# Fitting a nanobody to a patch of methionines and carboxylates

How do you cover greasy methionine side chains without leaving the carboxylates around them stripped of water and unpaired? That was the problem posed by this site on a bacterial phosphotyrosine protein phosphatase I domain-containing protein. The binder was a 113-residue nanobody.

Target sequence: MMILFVCQSNVGRSQVAHGFFQSMSKHESMTAGTEVEQIMAEYPAPTRMVKDDPRHRNSIPYMKGQGIDISENLRDQLTQEMVVEVDRVIVMADRETWPDYLRSADNVTAWDMTDPVGRDAEFAGQIFDEIKSRVEKLVAEIG

Starting nanobody: DVQLQASGGGSVQAGGSLRLSCVASQNLPDFRIFGWYRQVPGSQRERVALIISERRFYAGSVEGRFTISRDNAKNSIYLQMNNLKPEDSAVYYCRARRKDAYWGQGTQVTVSS

Backbone model:
């Protein structure tokens, strides 16, 4: 199976979910964000790597503490082709940021995950811990 | 059933280039997702490049150095690998997917310093 994890900026929730999924499963995952192009236009960076986002978040140090390096993962804008071609899409982005092709797709599940942006490391870590728990259940479910 | 045959591996000095080829036994245009993966003994298989329809995606560790491409007329996908590093040494596998996924047999790439 191929699972697509989606958040807004593609630096936090989706990258954390992807990192855990890849460490726990023989299945594949990839990531995207609903607002990556908008964010990169507003906050330019030298590369699309997570580590080069000038608004850099708690996800890198959290995942490093889990033995997982996401720092050189790329930020990718969500596209219709991604949604159509993967088996399941798991969305953690605010509903108002969803493009029409995501709203109308039949392979989409939403995980109601609070956006950790602007929160301290302890609060962000709680969100990431919940994502870890949901990924564990997902891996057990799909085998 | 589709068979994929990967080739083009070999030994090269750091800074060198290699081009991997993967030939499908049938109708490559029926597939929408193509990829190259690599594996070092004792590690999980790592995705290095994907094509989804017309869009290309890369692992950050190979961005700007590797280029994935396809030639539907030849039922082939390619990986052009430039500025190779010792860390790129691995067995490389091609993959094609529509409903089911199909894997090529591996081709060894060895980069010496």
């Amino acid at each position: 199976m191929m699972i697509l994890f989606v958040c807004q900026s593609n630096v936090g929730r989706s990258q954390v979910a992807h990192g855990f999924f890849q460490s726990m499963s023989k299945h594949e995952s990839m990531t995207a964000g609903t607002e990556v192009e908008q964010i990169m236009a507003e906050y330019p960076a030298p590369t699309r790597m997570v580590k080069d986002d000038p608004r850099h978040r708690n996800s890198i140090p959290y995942m490093k503490g889990q033995g997982i390096d996401i720092s050189e993962n790329l930020r990718d804008q969500l596209t219709q082709e991604m949604v159509v071609e993967v088996d399941r899409v798991i969305v953690m982005a605010d509903r108002e940021t969803w493009p029409d092709y995501l709203r109308s797709a039949d392979n989409v599940t939403a995980w109601d995950m609070t956006d950790p942006v602007g929160r301290d490391a302890e609060f962000a870590g709680q969100i990431f811990d919940e994502i870890k728990s949901r990924v564990e259940k997902l891996v057990a479910e799909i085998g | 059933d589709v068979q994929l045959q990967a080739s083009g591996g070999g030994s090269v000095q750091a800074g060198g280039s290699l081009r991997l080829s993967c030939v499908a036994s049938q109708n490559l245009p029926d597939f929408r997702i193509f990829g190259w993966y690599r594996q070092v003994p004792g590690s999980q298989r790592e995705r290095v490049a994907l094509i989804i329809s017309e869009r290309r995606f890369y692992a950050g560790s190979v961005e700007g150095r590797f280029t994935i491409s396809r030639d539907n007329a030849k039922n082939s996908i390619y990986l052009q690998m430039n500025n190779l590093k010792p860390e790129d040494s691995a067995v490389y596998y091609c993959r094609a997917r529509r409903k089911d996924a199909y894997w090529g047999q591996g081709t060894q790439v060895t980069v010496s310093s």

Every structure and binding change here was computed from modelled interfaces, and none was measured. Numbering runs sequentially along each chain rather than following an antibody scheme. All substitutions were in the binder, each step building on the running best.

## Step 1: I33M/F57Y

When it came to I33M/F57Y, predicted binding got better. The starting nanobody could not be placed reliably on the target, but this variant could, with M33 in CDR1 against target E85 and Y57 in CDR2 against target M82. Flexible methionine may have fitted where branched isoleucine did not, or the tyrosine hydroxyl may have suited the polar surroundings. Neither was tested alone, and both were carried forward.

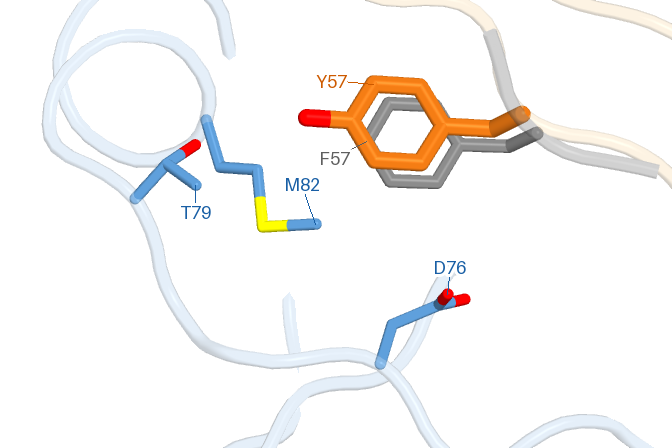
F57Y near target D76, T79 and M82, with the old side chain gray, the new one orange and target residues blue. Here and below, any dashes link polar atoms that lie close in one sampled model; the discussion ignores those that don't recur across predictions.

## Step 2: Y57R/R97L

For the modelled complex, Y57R/R97L was a strongly affinity-reducing change. Binder R97, in CDR3, had formed a salt bridge with target D87 and a hydrogen bond to the backbone of target E85. Leucine can do neither, and arginine at 57 put a charge where a ring had met target M82. No dependable pose remained, and the pair was dropped.

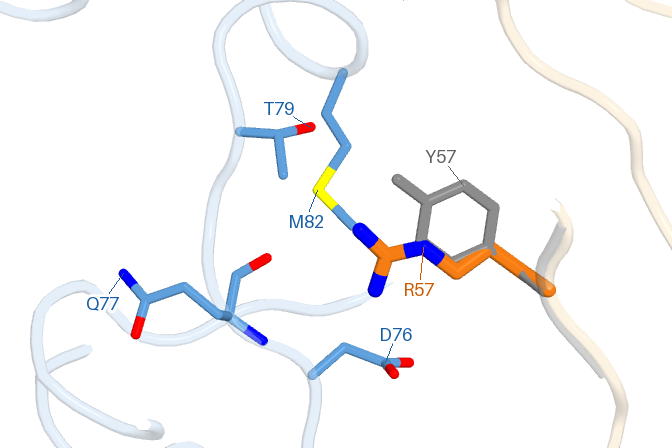
Y57R overlaid on the earlier pose, near target D76, Q77, T79 and M82.

## Step 3: I52L/R97Y

The I52L/R97Y variant was predicted to be far less able to bind, and its placement became uncertain. Binder I52, in CDR2, had nestled among target M30, E81, M82 and E85, where leucine's different branching may have fitted poorly. Tyrosine at 97 also lacked the charge to pair with target D87.

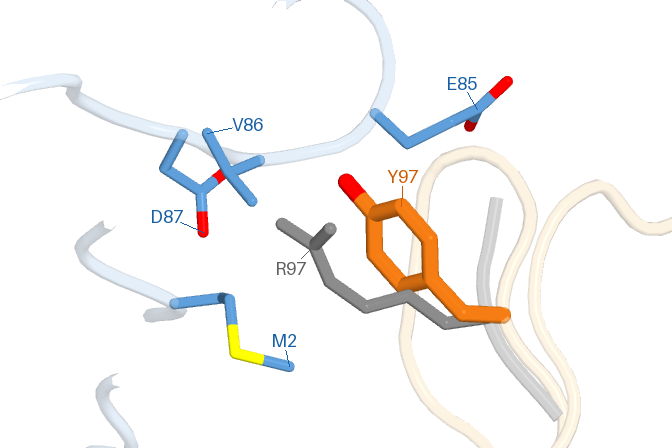
R97Y overlaid on the earlier pose, near target M2, E85, V86 and D87.

## Step 4: I52Y/R55Y

The binder bearing I52Y/R55Y was expected to stick much worse than the running best. A tyrosine ring could have crowded the space that I52 had filled, while the other substitution removed the CDR2 arginine lying against target T79. Without a credible complex, crowding remained a guess.

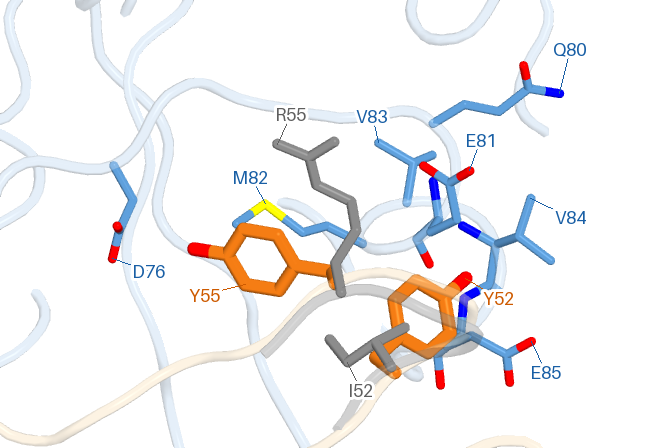
I52Y/R55Y on the earlier pose, with target residues including D76, E81, M82 and E85.

## Step 5: S53F/R55K

The outcome of S53F/R55K was a large loss of predicted binding, with no trustworthy pose. Binder S53 had only grazed target E81, and phenylalanine may have been too bulky and nonpolar beside that carboxylate. Lysine preserved the charge at 55 but not arginine's shape or reach near target T79.

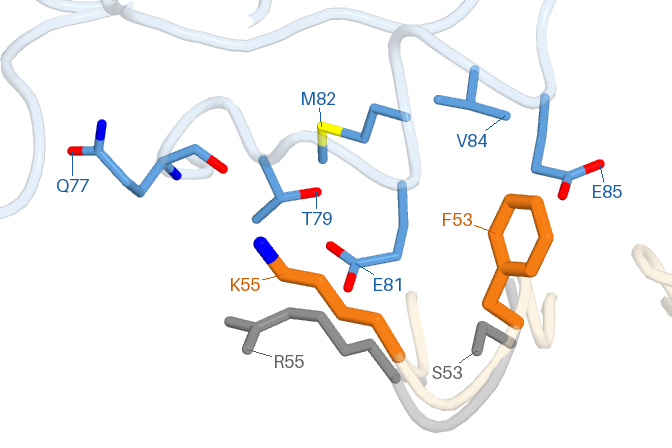
S53F/R55K on the earlier pose, with target residues including T79, E81 and M82.

## Step 6: R55K/R97S

With R55K/R97S, computed binding got far worse and the nanobody had no clear seat. Serine is too short and neutral to replace binder R97's bridge to target D87. That was a plausible cause, although R55K, beside target T79, had also been part of the previous loss.

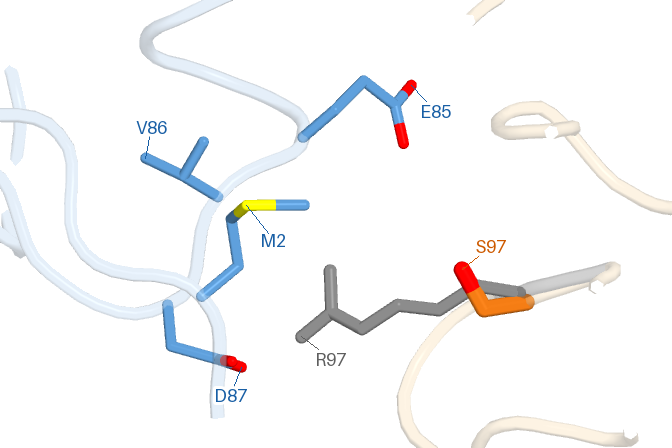
R97S overlaid on the earlier pose, near target M2, E85, V86 and D87.

## Step 7: Y57M

In the modelled complex, Y57M alone was a sharply affinity-reducing change. Replacing the ring that had rested on target M82 with a flexible thioether chain left no reliable pose. In this background, hydrophobic character at 57 was apparently not enough, so tyrosine stayed.

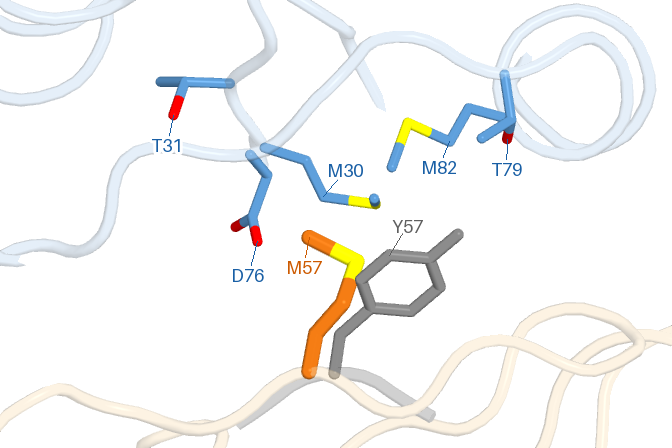
Y57M near target M30, T31, D76, T79 and M82.

## Step 8: L50Y/Y57F

L50Y/Y57F was predicted to leave the nanobody much less able to bind. Binder L50, in CDR2, had leaned on target M30, and tyrosine may have been too large there. Phenylalanine at 57 removed the hydroxyl from the ring beside target M82. Either could explain why no convincing complex emerged.

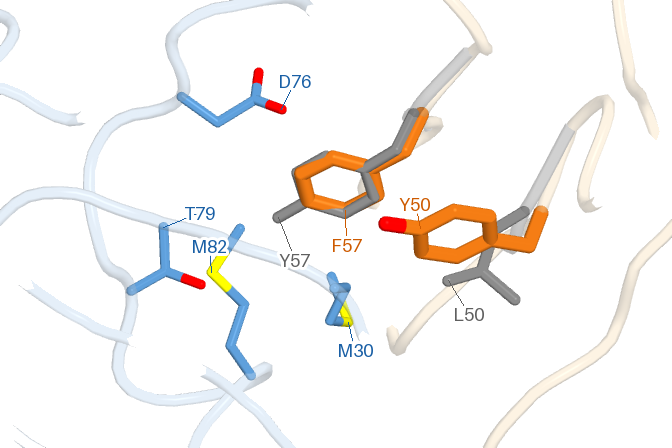
L50Y/Y57F on the earlier pose, near target M30, D76, T79 and M82.

## Step 9: R32K/R98N

The binder bearing R32K/R98N was expected to stick better than the running best, and replaced it. K32, in CDR1, lay against target E85 as arginine had, while position 98 in CDR3 made no lasting target contact before or after. Binder M33 gained contact with target V86, which suggested a small settling of the loops that could not be assigned to either substitution.

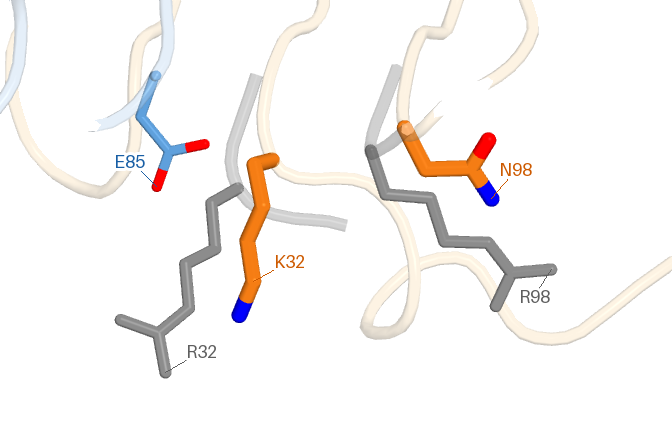
R32K/R98N shown with target E85.

## Step 10: K32L

The outcome of K32L was a large loss of computed binding, and the pose became unreliable. Arginine and lysine had both been accommodated against target E85, whereas shorter, uncharged leucine was not. This single substitution suggested that a long, positive side chain mattered beside the glutamate, even without a modelled salt bridge.

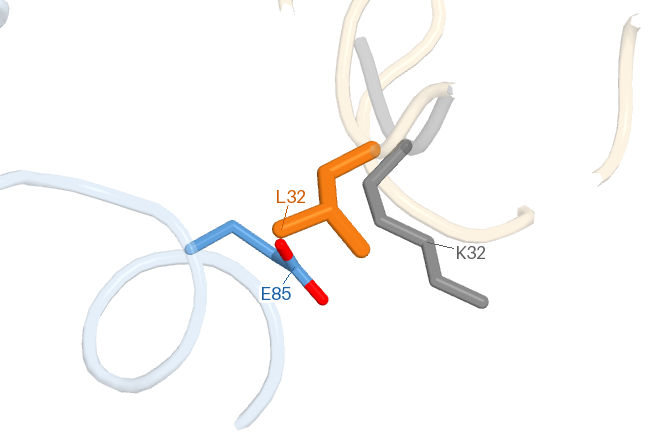
K32L overlaid on the earlier pose, beside target E85.

## Step 11: L50P/Y57N

As for L50P/Y57N, predicted binding got far worse, with no well-defined complex. Both substitutions shrank binder side chains that had covered methionines, L50 on target M30 and Y57 on target M82. Proline may also have distorted the backbone at the start of CDR2.

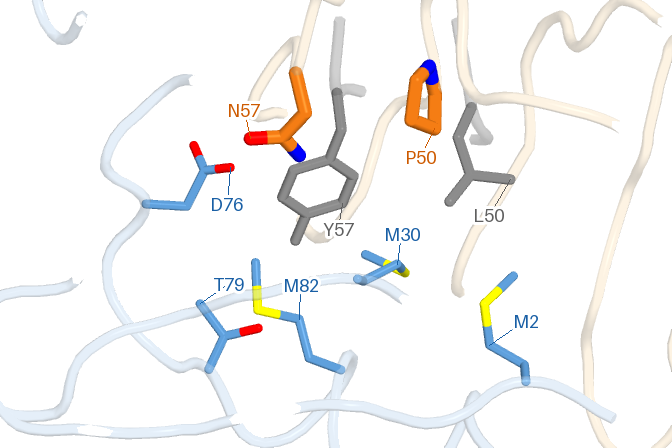
L50P/Y57N near target M2, M30, D76, T79 and M82.

## Step 12: L50I/Y58L

For this complex, L50I/Y58L was computed to be strongly affinity-reducing, and the binder could not be placed with confidence. Isoleucine moved the branch point of the side chain facing target M30, while binder Y58 had only brushed target L74. Those contacts did not readily explain so large a loss.

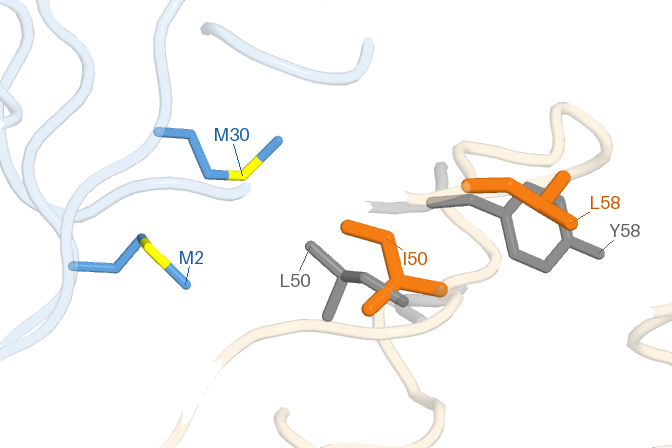
L50I/Y58L shown with target M2 and M30.

## Step 13: R55T/Y57M

The R55T/Y57M variant was predicted to be better able to bind, and became the running best. Binder R55 had rested on target T79 and, by then, formed a salt bridge with E81. Threonine gave that up, only skimming target T79, E81 and M82. However, M57 reached target M30 and D76 as well as M82, and binder S53 settled against target E81.

Y57M alone had fared very badly in step 7. A smaller residue at 55 may have let CDR2 sit differently, but R32K/R98N had also arrived since, so threonine could not take sole credit.

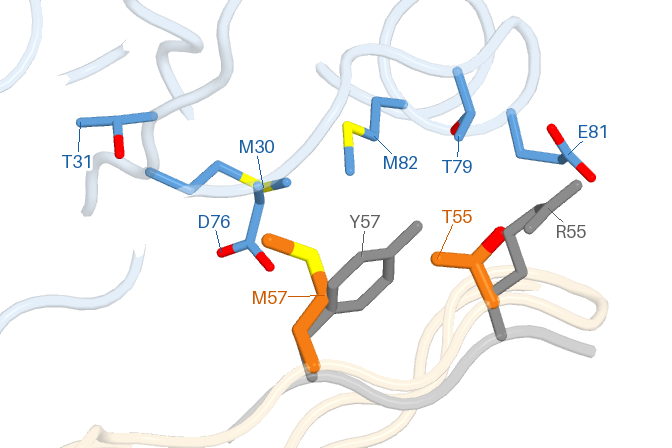
R55T/Y57M with target residues including M30, D76, T79, E81 and M82.

## Step 14: S53G

The binder bearing S53G was expected to stick better than the running best, and was carried forward. Serine had pressed against target E81, while glycine hardly touched it. Removing the side chain perhaps relieved crowding or allowed a more favorable CDR2 turn, which would also fit the loss with phenylalanine there in step 5.

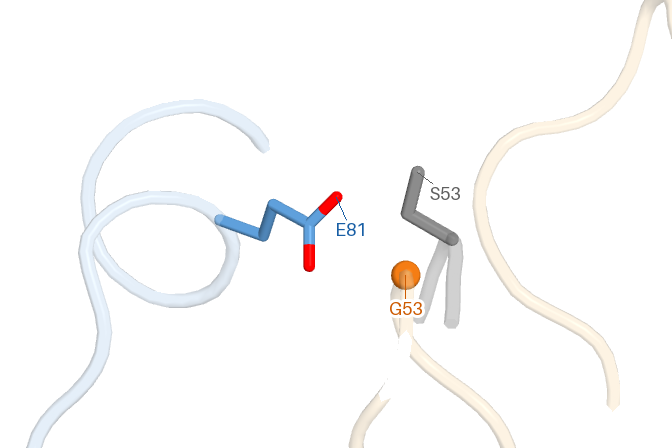
S53G beside target E81.

## Step 15: M33L/R56I

The outcome of M33L/R56I was no real change in predicted binding. Binder M33 had touched target M2, E85 and V86, but leucine kept only M2, and position 56 had no persistent contact either way. Elsewhere, binder R47 gained packing against target E28, and binder T55 hydrogen-bonded to target T79 and E81. Gains and losses may have cancelled, and the pair was not kept.

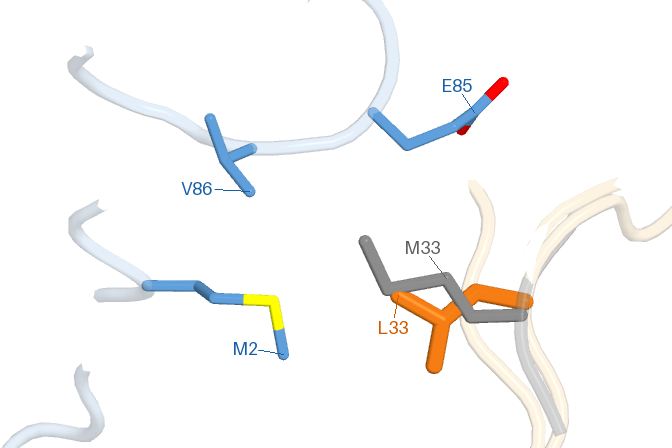
M33L near target M2, E85 and V86.

## Step 16: P29S/R56I

When it came to P29S/R56I, modelled binding stayed about where it was. Neither position 29 in CDR1 nor 56 in CDR2 engaged the target consistently, before or after. Binder T55 again gained hydrogen bonds to target T79 and E81, apparently to little benefit, and the running best stood.

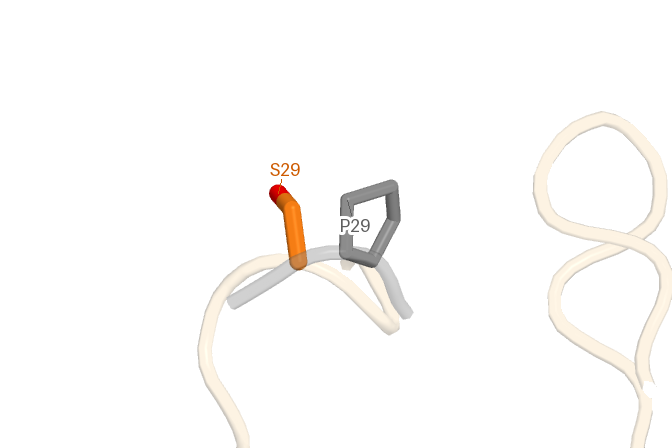
P29S, with no target residue close enough to be drawn.

## Step 17: M33L/A101D

For the modelled complex, M33L/A101D was an essentially affinity-neutral change and was not kept. Leucine again retained target M2 while losing E85 and V86, and binder R97 gained a possibly compensating contact with M2. Position 101 in CDR3 made no steady contact as alanine or aspartate.

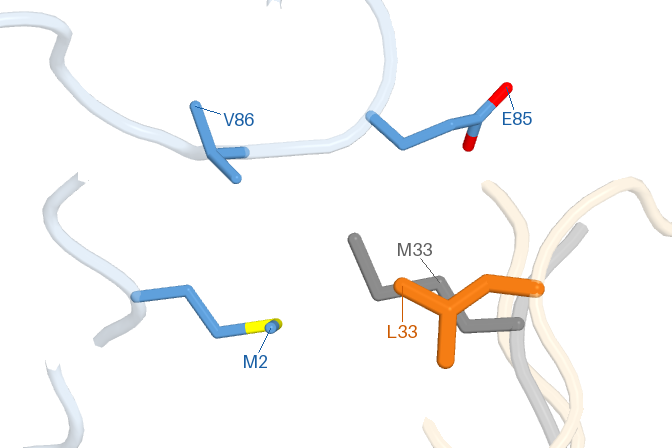
M33L shown with target M2, E85 and V86.

## The resulting design and what the target wants

The overall best came from step 14. It carried R32K/I33M/S53G/R55T/F57M/R98N and was predicted to bind far better than the start, with a confidently modelled interface.

Final nanobody: DVQLQASGGGSVQAGGSLRLSCVASQNLPDFKMFGWYRQVPGSQRERVALIIGETRMYAGSVEGRFTISRDNAKNSIYLQMNNLKPEDSAVYYCRARNKDAYWGQGTQVTVSS

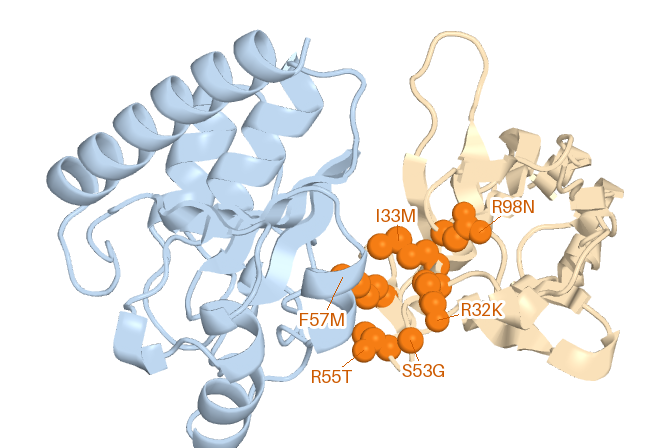
The whole final complex, with the target pale blue, the binder pale orange and side chains that differ from the start as orange spheres.

The predictions favored a closely fitted nonpolar center. Binder L50 and M57 covered target M30, binder I52 and M57 covered target M82, and binder M33 met target M2, E85 and V86. Leucine was tolerated at 33, while the choice between tyrosine and methionine at 57 depended on the background. In CDR2, glycine was favored at 53 and threonine at 55 accompanied M57, with the backbone of binder E54 hydrogen-bonding to target E81.

Around that center, the predictions favored complementary charges. Binder R97 paired with target D87 and held the E85 backbone, while binder K32 lay against E85. Among positions never varied, binder R47 and R95 formed salt bridges with target E28, binder Y37 hydrogen-bonded to it, and binder E63 paired with target R48.

The clearest things to avoid were leucine at 32 and assuming that a substitution at 57 would behave alike in every background. Replacing L50, I52, Y58 or R97, or adding bulk at 53, also accompanied large predicted losses, though always alongside another substitution. Overall, the predictions favored aliphatic and methionine side chains over the target's methionines, a compact CDR2 turn, and long positive side chains facing the acidic rim.